Antibody Fv design against a secreted protein

Target, a secreted protein or one domain of it: MTLPIGSYVVEIRTGRVGTLMGREGPYVQIRPLGGGREWDVEPDGVREATSAERLSAATAHVNARSRGEVP

Starting Fv, with heavy and light chains each numbered sequentially: VH: EVQLQQSGAELVKAGASVKLSCPASGLPPDMILSHWVKQRPEQGLEWIGRINPLSDATKFDPKFQGKATITADTSSNTAYLQLSSLTSEDTAVYYCARLYEGALAYWGQGTTLTVSS VL: DIQMTQSSSSFSVSLGDRVTITCKATEDIRKYLAWYQQKPGSAPRLLISGASTLQTGVPSRFSGSGSGKDYTLSITSLQTEDVATYYCQQDAKRPWTFGGGTKLEIK

Here is the predicted structure of the unmutated complex.
Amino acid sequence: MTLPIGSYVVEIRTGRVGTLMGREGPYVQIRPLGGGREWDVEPDGVREATSAERLSAATAHVNARSRGEVP
Amino acid sequence: EVQLQQSGAELVKAGASVKLSCPASGLPPDMILSHWVKQRPEQGLEWIGRINPLSDATKFDPKFQGKATITADTSSNTAYLQLSSLTSEDTAVYYCARLYEGALAYWGQGTTLTVSS
Amino acid sequence: DIQMTQSSSSFSVSLGDRVTITCKATEDIRKYLAWYQQKPGSAPRLLISGASTLQTGVPSRFSGSGSGKDYTLSITSLQTEDVATYYCQQDAKRPWTFGGGTKLEIK
């Protein structure tokens, strides 16, 4: 199943949530919520994020910004 | 129809810089990544790098880090390759290409760069 | 870096021939391989992606195969328009690299 670019995904190994930015070679590129450097993950190492995971990650990012821990 | 119409031939002195452009039209939504490839007659094809215009994220062959800069302007669907500190080794044809369905499916016509001493 | 070697720089061929072009990688590239055709004065044209997936508009006489480090492009019943240089390219590991090319010439 090929997810569209912009989909919220989770890196299975780490639990990191991000947005799908592209595919090249054996990798997909994932961008952290709120921006920053993309990282590569093999397709088998990612899955679509659930609605709860999307909300939880978005809330955590907003809260970290409010506390000045991220940009 | 997808078209990549690269800027015209350049003759530039050694030591200078040049910026090549690759305006695109007719792009499908999933044709995002823009690549640059160098070709010299005796050296074949060399991948320089690519940009994701949505994020401005770039990746380069290490041989071109410091030599090449890749940028994009999403409003004009144009990718750019800037080459600095030009030498005779930079004399080549430079292609832009777009990744589609796992490979470089669409190519510009190439821009010939000649570096003079 | 992964090096791509095309063992023959050129072949002399006849119309109607079956032609096989080989490409060898220094590491397992897991079928992350493309084949391109280039005619003089023109940009490369994608023929095959993923080692074996024929691109839209490419004649069915072209096919690709291989796995691991060893890959082939085959042309059955060679036509005059197939006279060109053929390049393999791996996208398994950055930097992406091309083979040196194999030129087909009509004898």

All structures and binding effects here are computational predictions, and none has been checked by experiment.

1. Heavy P28->S + I32->P + L33->G + A57->S comes out level with the starting design in the prediction. The first three substitutions lie in CDR-H1 and the last in CDR-H2. Neither Fv settles into a reliable position on the target, so there are no contacts to compare. The starting design remains the baseline.

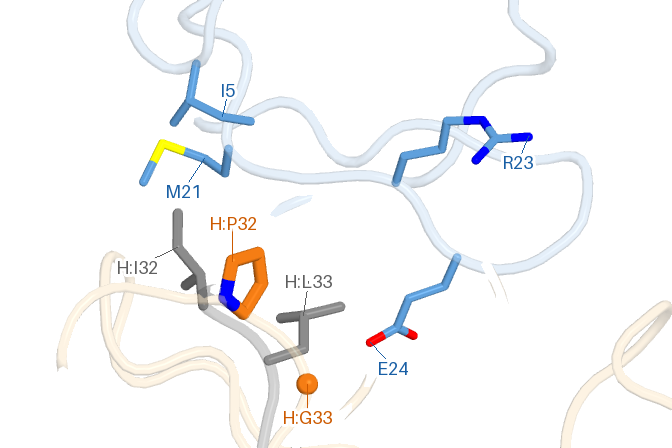
Heavy I32->P and L33->G near target I5, M21, R23 and E24, with old side chains gray, new ones orange and target residues blue. Dashes in these pictures mark polar contacts in a single prediction; the text goes by what most predictions agree on, which may be fewer bonds.

2. Heavy L99->Y, in CDR-H3, comes out ahead in the prediction and becomes the baseline. With leucine the binding mode was uncertain; now the tyrosine lies against target E24 and hydrogen-bonds to the backbone of target G25. Offering both a broad ring and a polar tip probably helps it anchor the Fv here.

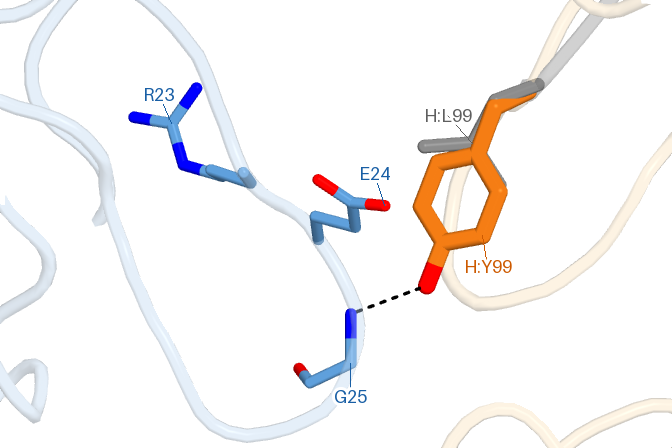
Heavy L99->Y with target R23, E24 and G25.

3. With heavy K59->L, in CDR-H2, the mutant falls behind in the prediction. The lysine has no consistent target partner, yet without it the Fv cannot be placed reliably. Contacts do not explain this, though a positive charge may help near an acidic patch of the target. K59 stays.

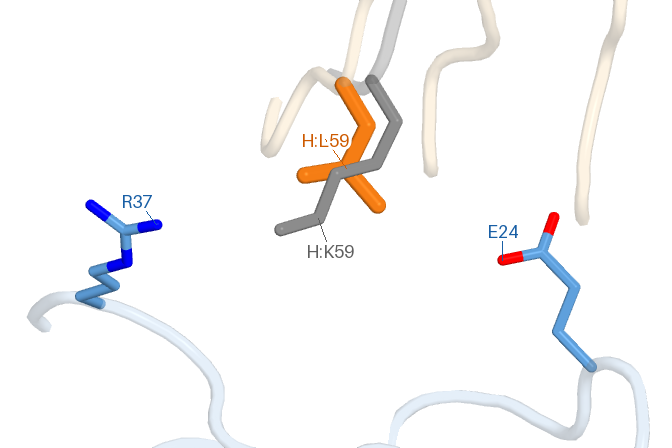
Heavy K59->L with target E24 and R37.

4. Light R94->D, in CDR-L3, comes out far behind in the prediction and is dropped. The arginine forms salt bridges with target E24 and D40, whereas the mutant has no well-defined binding mode. Aspartate gives up those pairings and would put a negative charge beside the target's carboxylates, a likely source of repulsion.

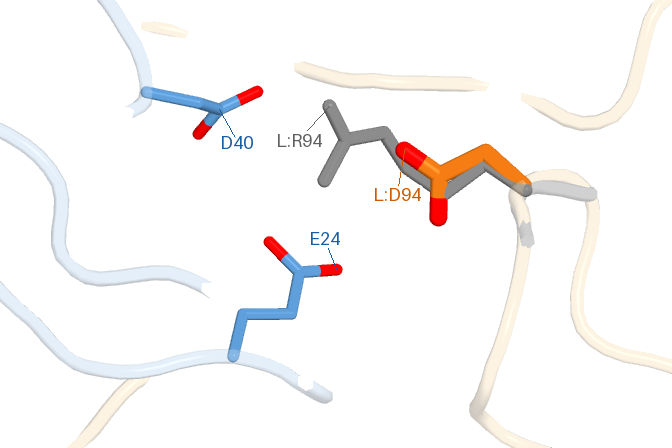
Light R94->D laid onto the earlier design's pose, with target E24 and D40.

5. The prediction puts light D91->Y, also in CDR-L3, ahead. Aspartate only grazes target G25 and P26, while tyrosine rests against G25. Glycine leaves its backbone exposed, which plausibly suits a flat ring, and removing an acid from this neighborhood may also help. The baseline takes Y91.

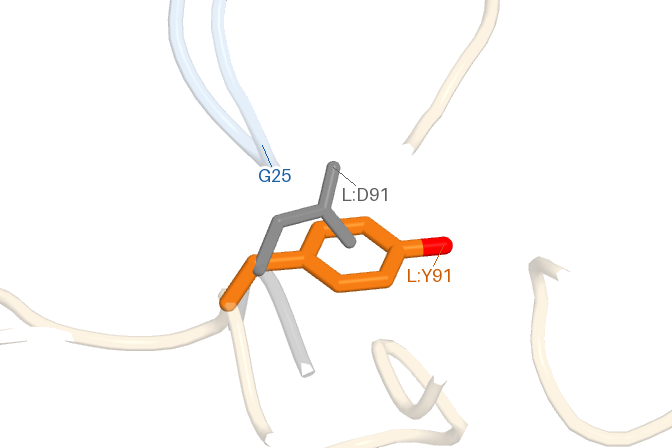
Light D91->Y with target G25.

6. Heavy P53->T comes out ahead in the prediction and is carried forward. Neither residue at this CDR-H2 position keeps in touch with the target, so contacts offer no explanation. Releasing proline's backbone constraint might let the loop sit differently.

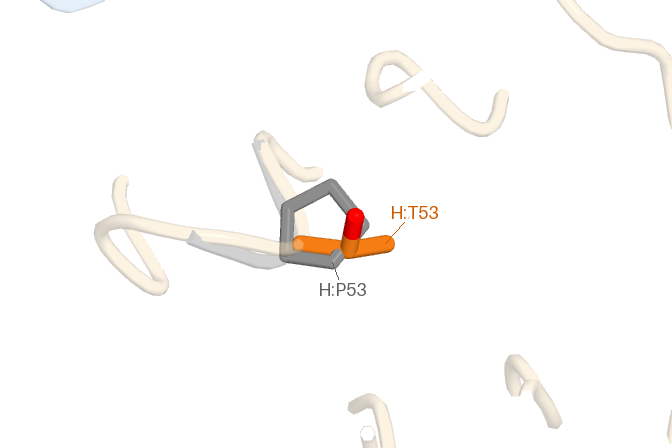
Heavy P53->T, with no target residue close enough to be drawn.

7. Heavy L33->H + light R94->T moves ahead in the prediction, and both join the baseline. In CDR-H1, leucine lay against target E24; histidine keeps that contact, reaches target G22 and hydrogen-bonds to target Q29. Light T94 gives up the arginine's salt bridges and finds no lasting partner. Meanwhile heavy K59 pairs with target D40, and heavy R50 stops packing against E24. The credit cannot be divided, but light 94 evidently need not be positive in this setting, which suggests that the acid itself contributed to the setback in mutant 4.

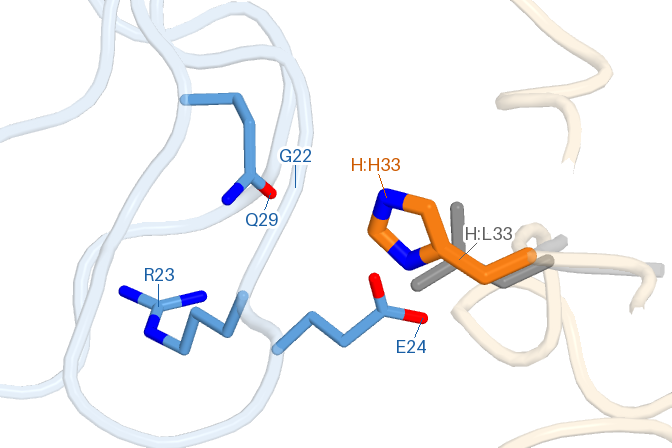
Heavy L33->H with target G22, R23, E24 and Q29.

8. Light A92->S finishes about even with the baseline in the prediction. Both small side chains at this CDR-L3 position just brush target P26 and Y27. A hydrogen bond appears elsewhere, between heavy N52 and target E38, without an evident benefit. The baseline is unchanged.

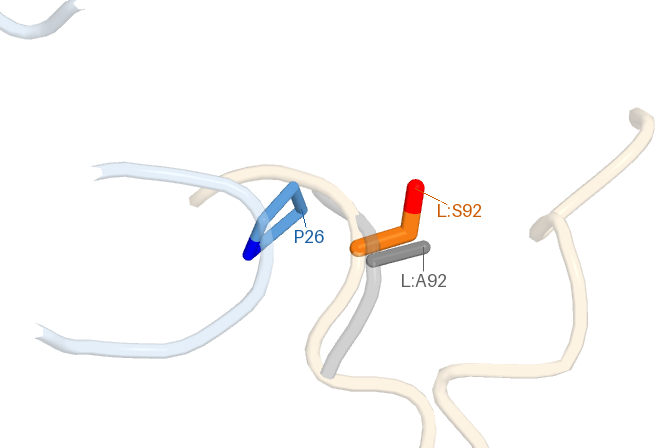
Light A92->S with target P26.

9. For heavy D56->G, the prediction is again essentially a tie. This CDR-H2 position makes no sustained target contact with either residue, so removing an acid away from the contact surface appears to matter little. D56 is retained.

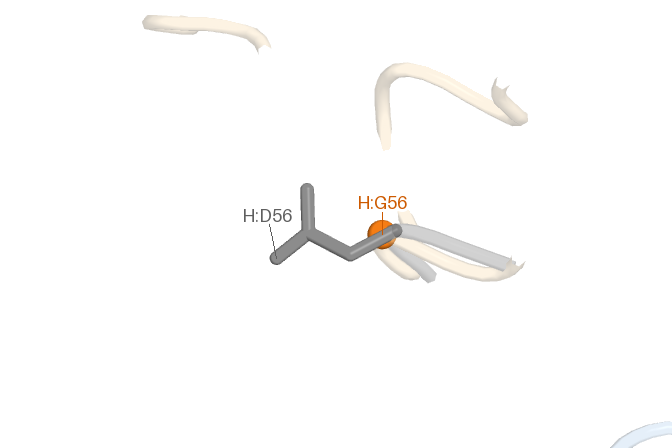
Heavy D56->G, with no target residue close enough to be drawn.

10. Heavy Y99->Q lands far behind in the prediction. Glutamine hydrogen-bonds to the backbone of target R23, in place of tyrosine's packing on E24 and bond to G25. The neighbors suffer too: heavy H33 loses its contacts with target E24 and Q29, and heavy H35 its hydrogen bond to E24. A new salt bridge from heavy K59 to E24 does not make up for this. Since both leucine and glutamine fare worse, tyrosine's combination of ring and hydroxyl seems to be what organizes the site, and Y99 stays.

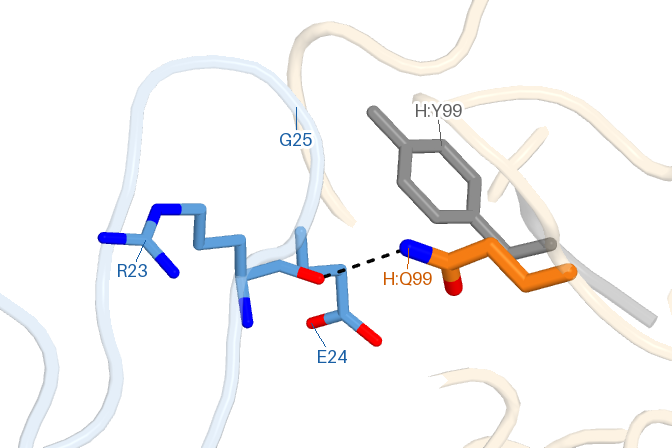
Heavy Y99->Q with target R23, E24 and G25.

11. Heavy L54->Y, in CDR-H2, comes out neither ahead nor behind in the prediction. Leucine skims target I5, M21 and R31, and tyrosine sits more fully against I5 and M21. A ring is a reasonable partner for these nonpolar side chains, but the closer contact brings no clear gain. The baseline keeps L54.

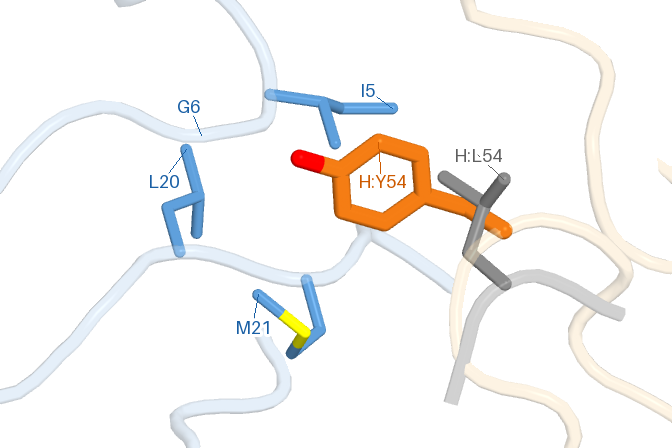
Heavy L54->Y with target I5, G6, L20 and M21.

12. The mutant with heavy H35->A + N52->Y comes out far behind in the prediction and is discarded. In CDR-H1, alanine cannot make the histidine's hydrogen bond to target E24. In CDR-H2, asparagine's bond to the target M21 backbone gives way to a tyrosine lying against target M21, G22, E24 and Q29 and hydrogen-bonding to E24 and Q29. Heavy E101 gains contact with target R23, but heavy H33 comes away from G22 and E24, and heavy A57 from target E38. The tyrosine may be displacing H33, although neither substitution can be blamed individually.

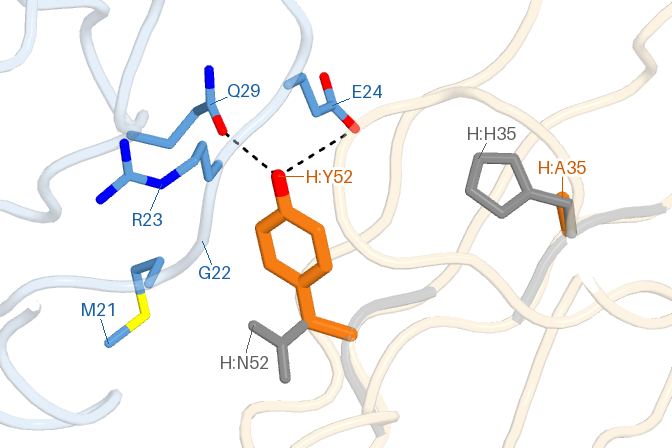
Heavy N52->Y and H35->A, with the old binder laid onto the new pose, beside target M21, G22, R23, E24 and Q29.

13. Heavy I32->W, in CDR-H1, draws level in the prediction. Isoleucine sits against target I5, which the larger tryptophan only grazes. Heavy D30 picks up contact with I5 and heavy L54 with target M21, so the packing seems redistributed more than improved. The baseline does not change.

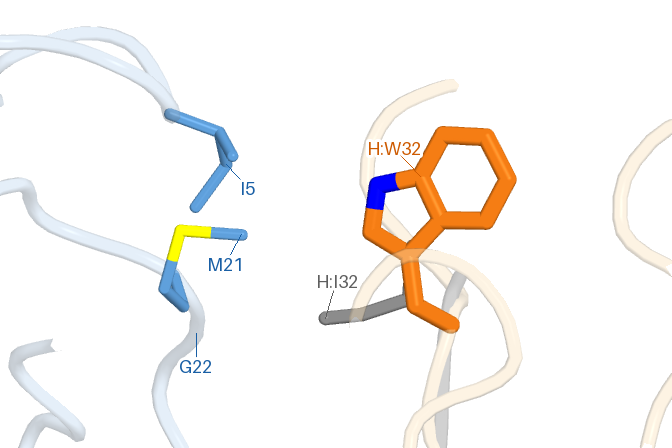
Heavy I32->W with target I5, M21 and G22.

14. Heavy R50->I + light Y32->D drops far behind in the prediction. In the baseline, R50 of CDR-H2 forms a salt bridge with target E24, and Y32 of CDR-L1 covers target G25 and P26. The mutant has no dependable placement. Losing either the charge pair or the ring could be responsible, as could the added acid. Neither substitution is kept.

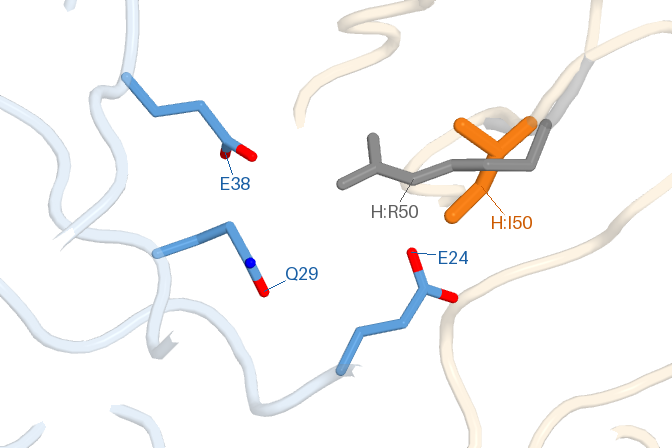
Heavy R50->I laid onto the earlier design's pose, with target E24, Q29 and E38.

15. Heavy R50->F alone also comes out far behind in the prediction. The salt bridge to target E24 is gone, and the binding mode again becomes uncertain. A nonpolar side chain cannot balance a carboxylate, which probably explains this result and may account for much of the previous one. R50 stays.

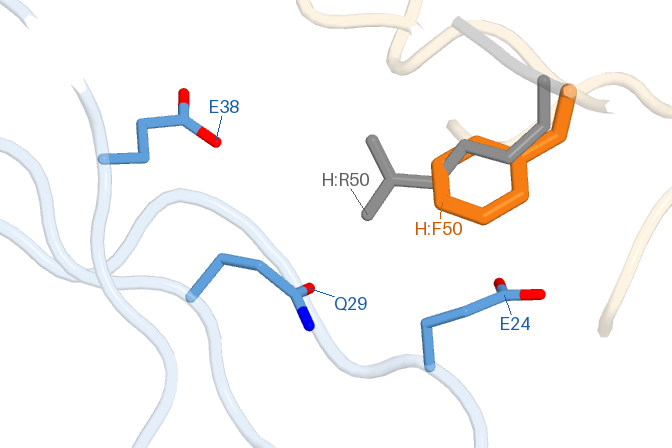
Heavy R50->F with target E24, Q29 and E38.

16. Heavy P28->S + I32->P + A103->G + light A92->S comes out ahead in the prediction and becomes the baseline. Heavy P32 rests against target I5 as isoleucine did, and light S92 still just brushes target P26 and Y27. Heavy 28 in CDR-H1 and heavy 103 in CDR-H3 have no regular target contact before or after, while light R30 loses its packing on P26. These contacts do not account for the gain. Moving prolines and adding a glycine could alter loop shape, but no single substitution can be credited.

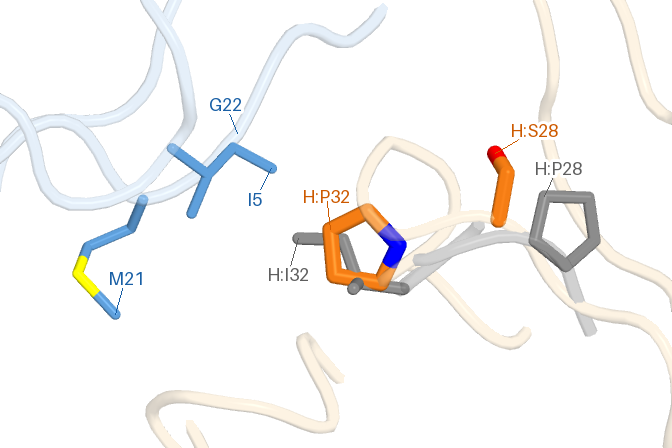
Heavy I32->P and P28->S with target I5, M21 and G22.

Mutant 16 is the best design overall, far ahead of the start in the prediction and with a confidently modeled interface. It carries heavy P28->S + I32->P + L33->H + P53->T + L99->Y + A103->G and light D91->Y + A92->S + R94->T.

Final Fv: VH: EVQLQQSGAELVKAGASVKLSCPASGLSPDMPHSHWVKQRPEQGLEWIGRINTLSDATKFDPKFQGKATITADTSSNTAYLQLSSLTSEDTAVYYCARYYEGGLAYWGQGTTLTVSS VL: DIQMTQSSSSFSVSLGDRVTITCKATEDIRKYLAWYQQKPGSAPRLLISGASTLQTGVPSRFSGSGSGKDYTLSITSLQTEDVATYYCQQYSKTPWTFGGGTKLEIK

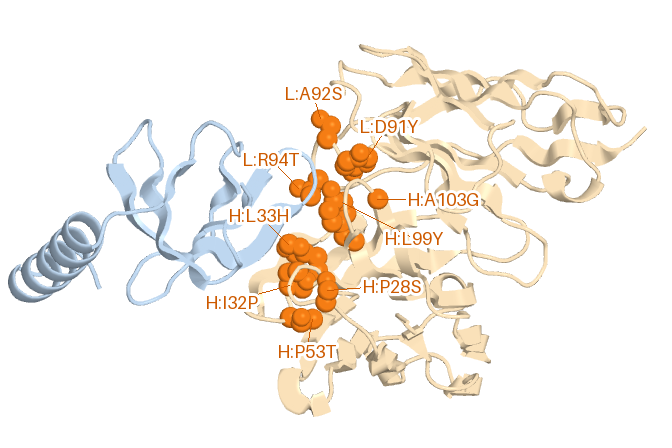
The final complex, with the target pale blue, the binder pale orange and side chains that differ from the start as orange spheres.

The predictions favor a binder built around target E24 and the adjoining G25–P26 loop. E24 is best met by a positive charge at heavy R50 and a hydrogen-bonding side chain at heavy H35, with the rings of heavy H33, heavy Y99 and light W96 against it. Heavy 99 does best as tyrosine, which also bonds to the G25 backbone, and H33 adds a bond to target Q29. Aromatic residues at light 32 and 91 cover the loop.

Around this center, the model pairs heavy K59 with target D40 and light R30 with target E42. Small polar residues supply hydrogen bonds, from heavy N52 to the target M21 backbone and from heavy S55 to target E38. Heavy P32 provides modest nonpolar contact with target I5, and larger rings at heavy 32 or 54 bring no predicted advantage.

The predictions argue against nonpolar replacements for heavy R50 or K59, an acid at light 94, and leucine or glutamine at heavy 99. They also disfavor heavy H35->A + N52->Y, where new contacts come at the expense of the histidines around target E24.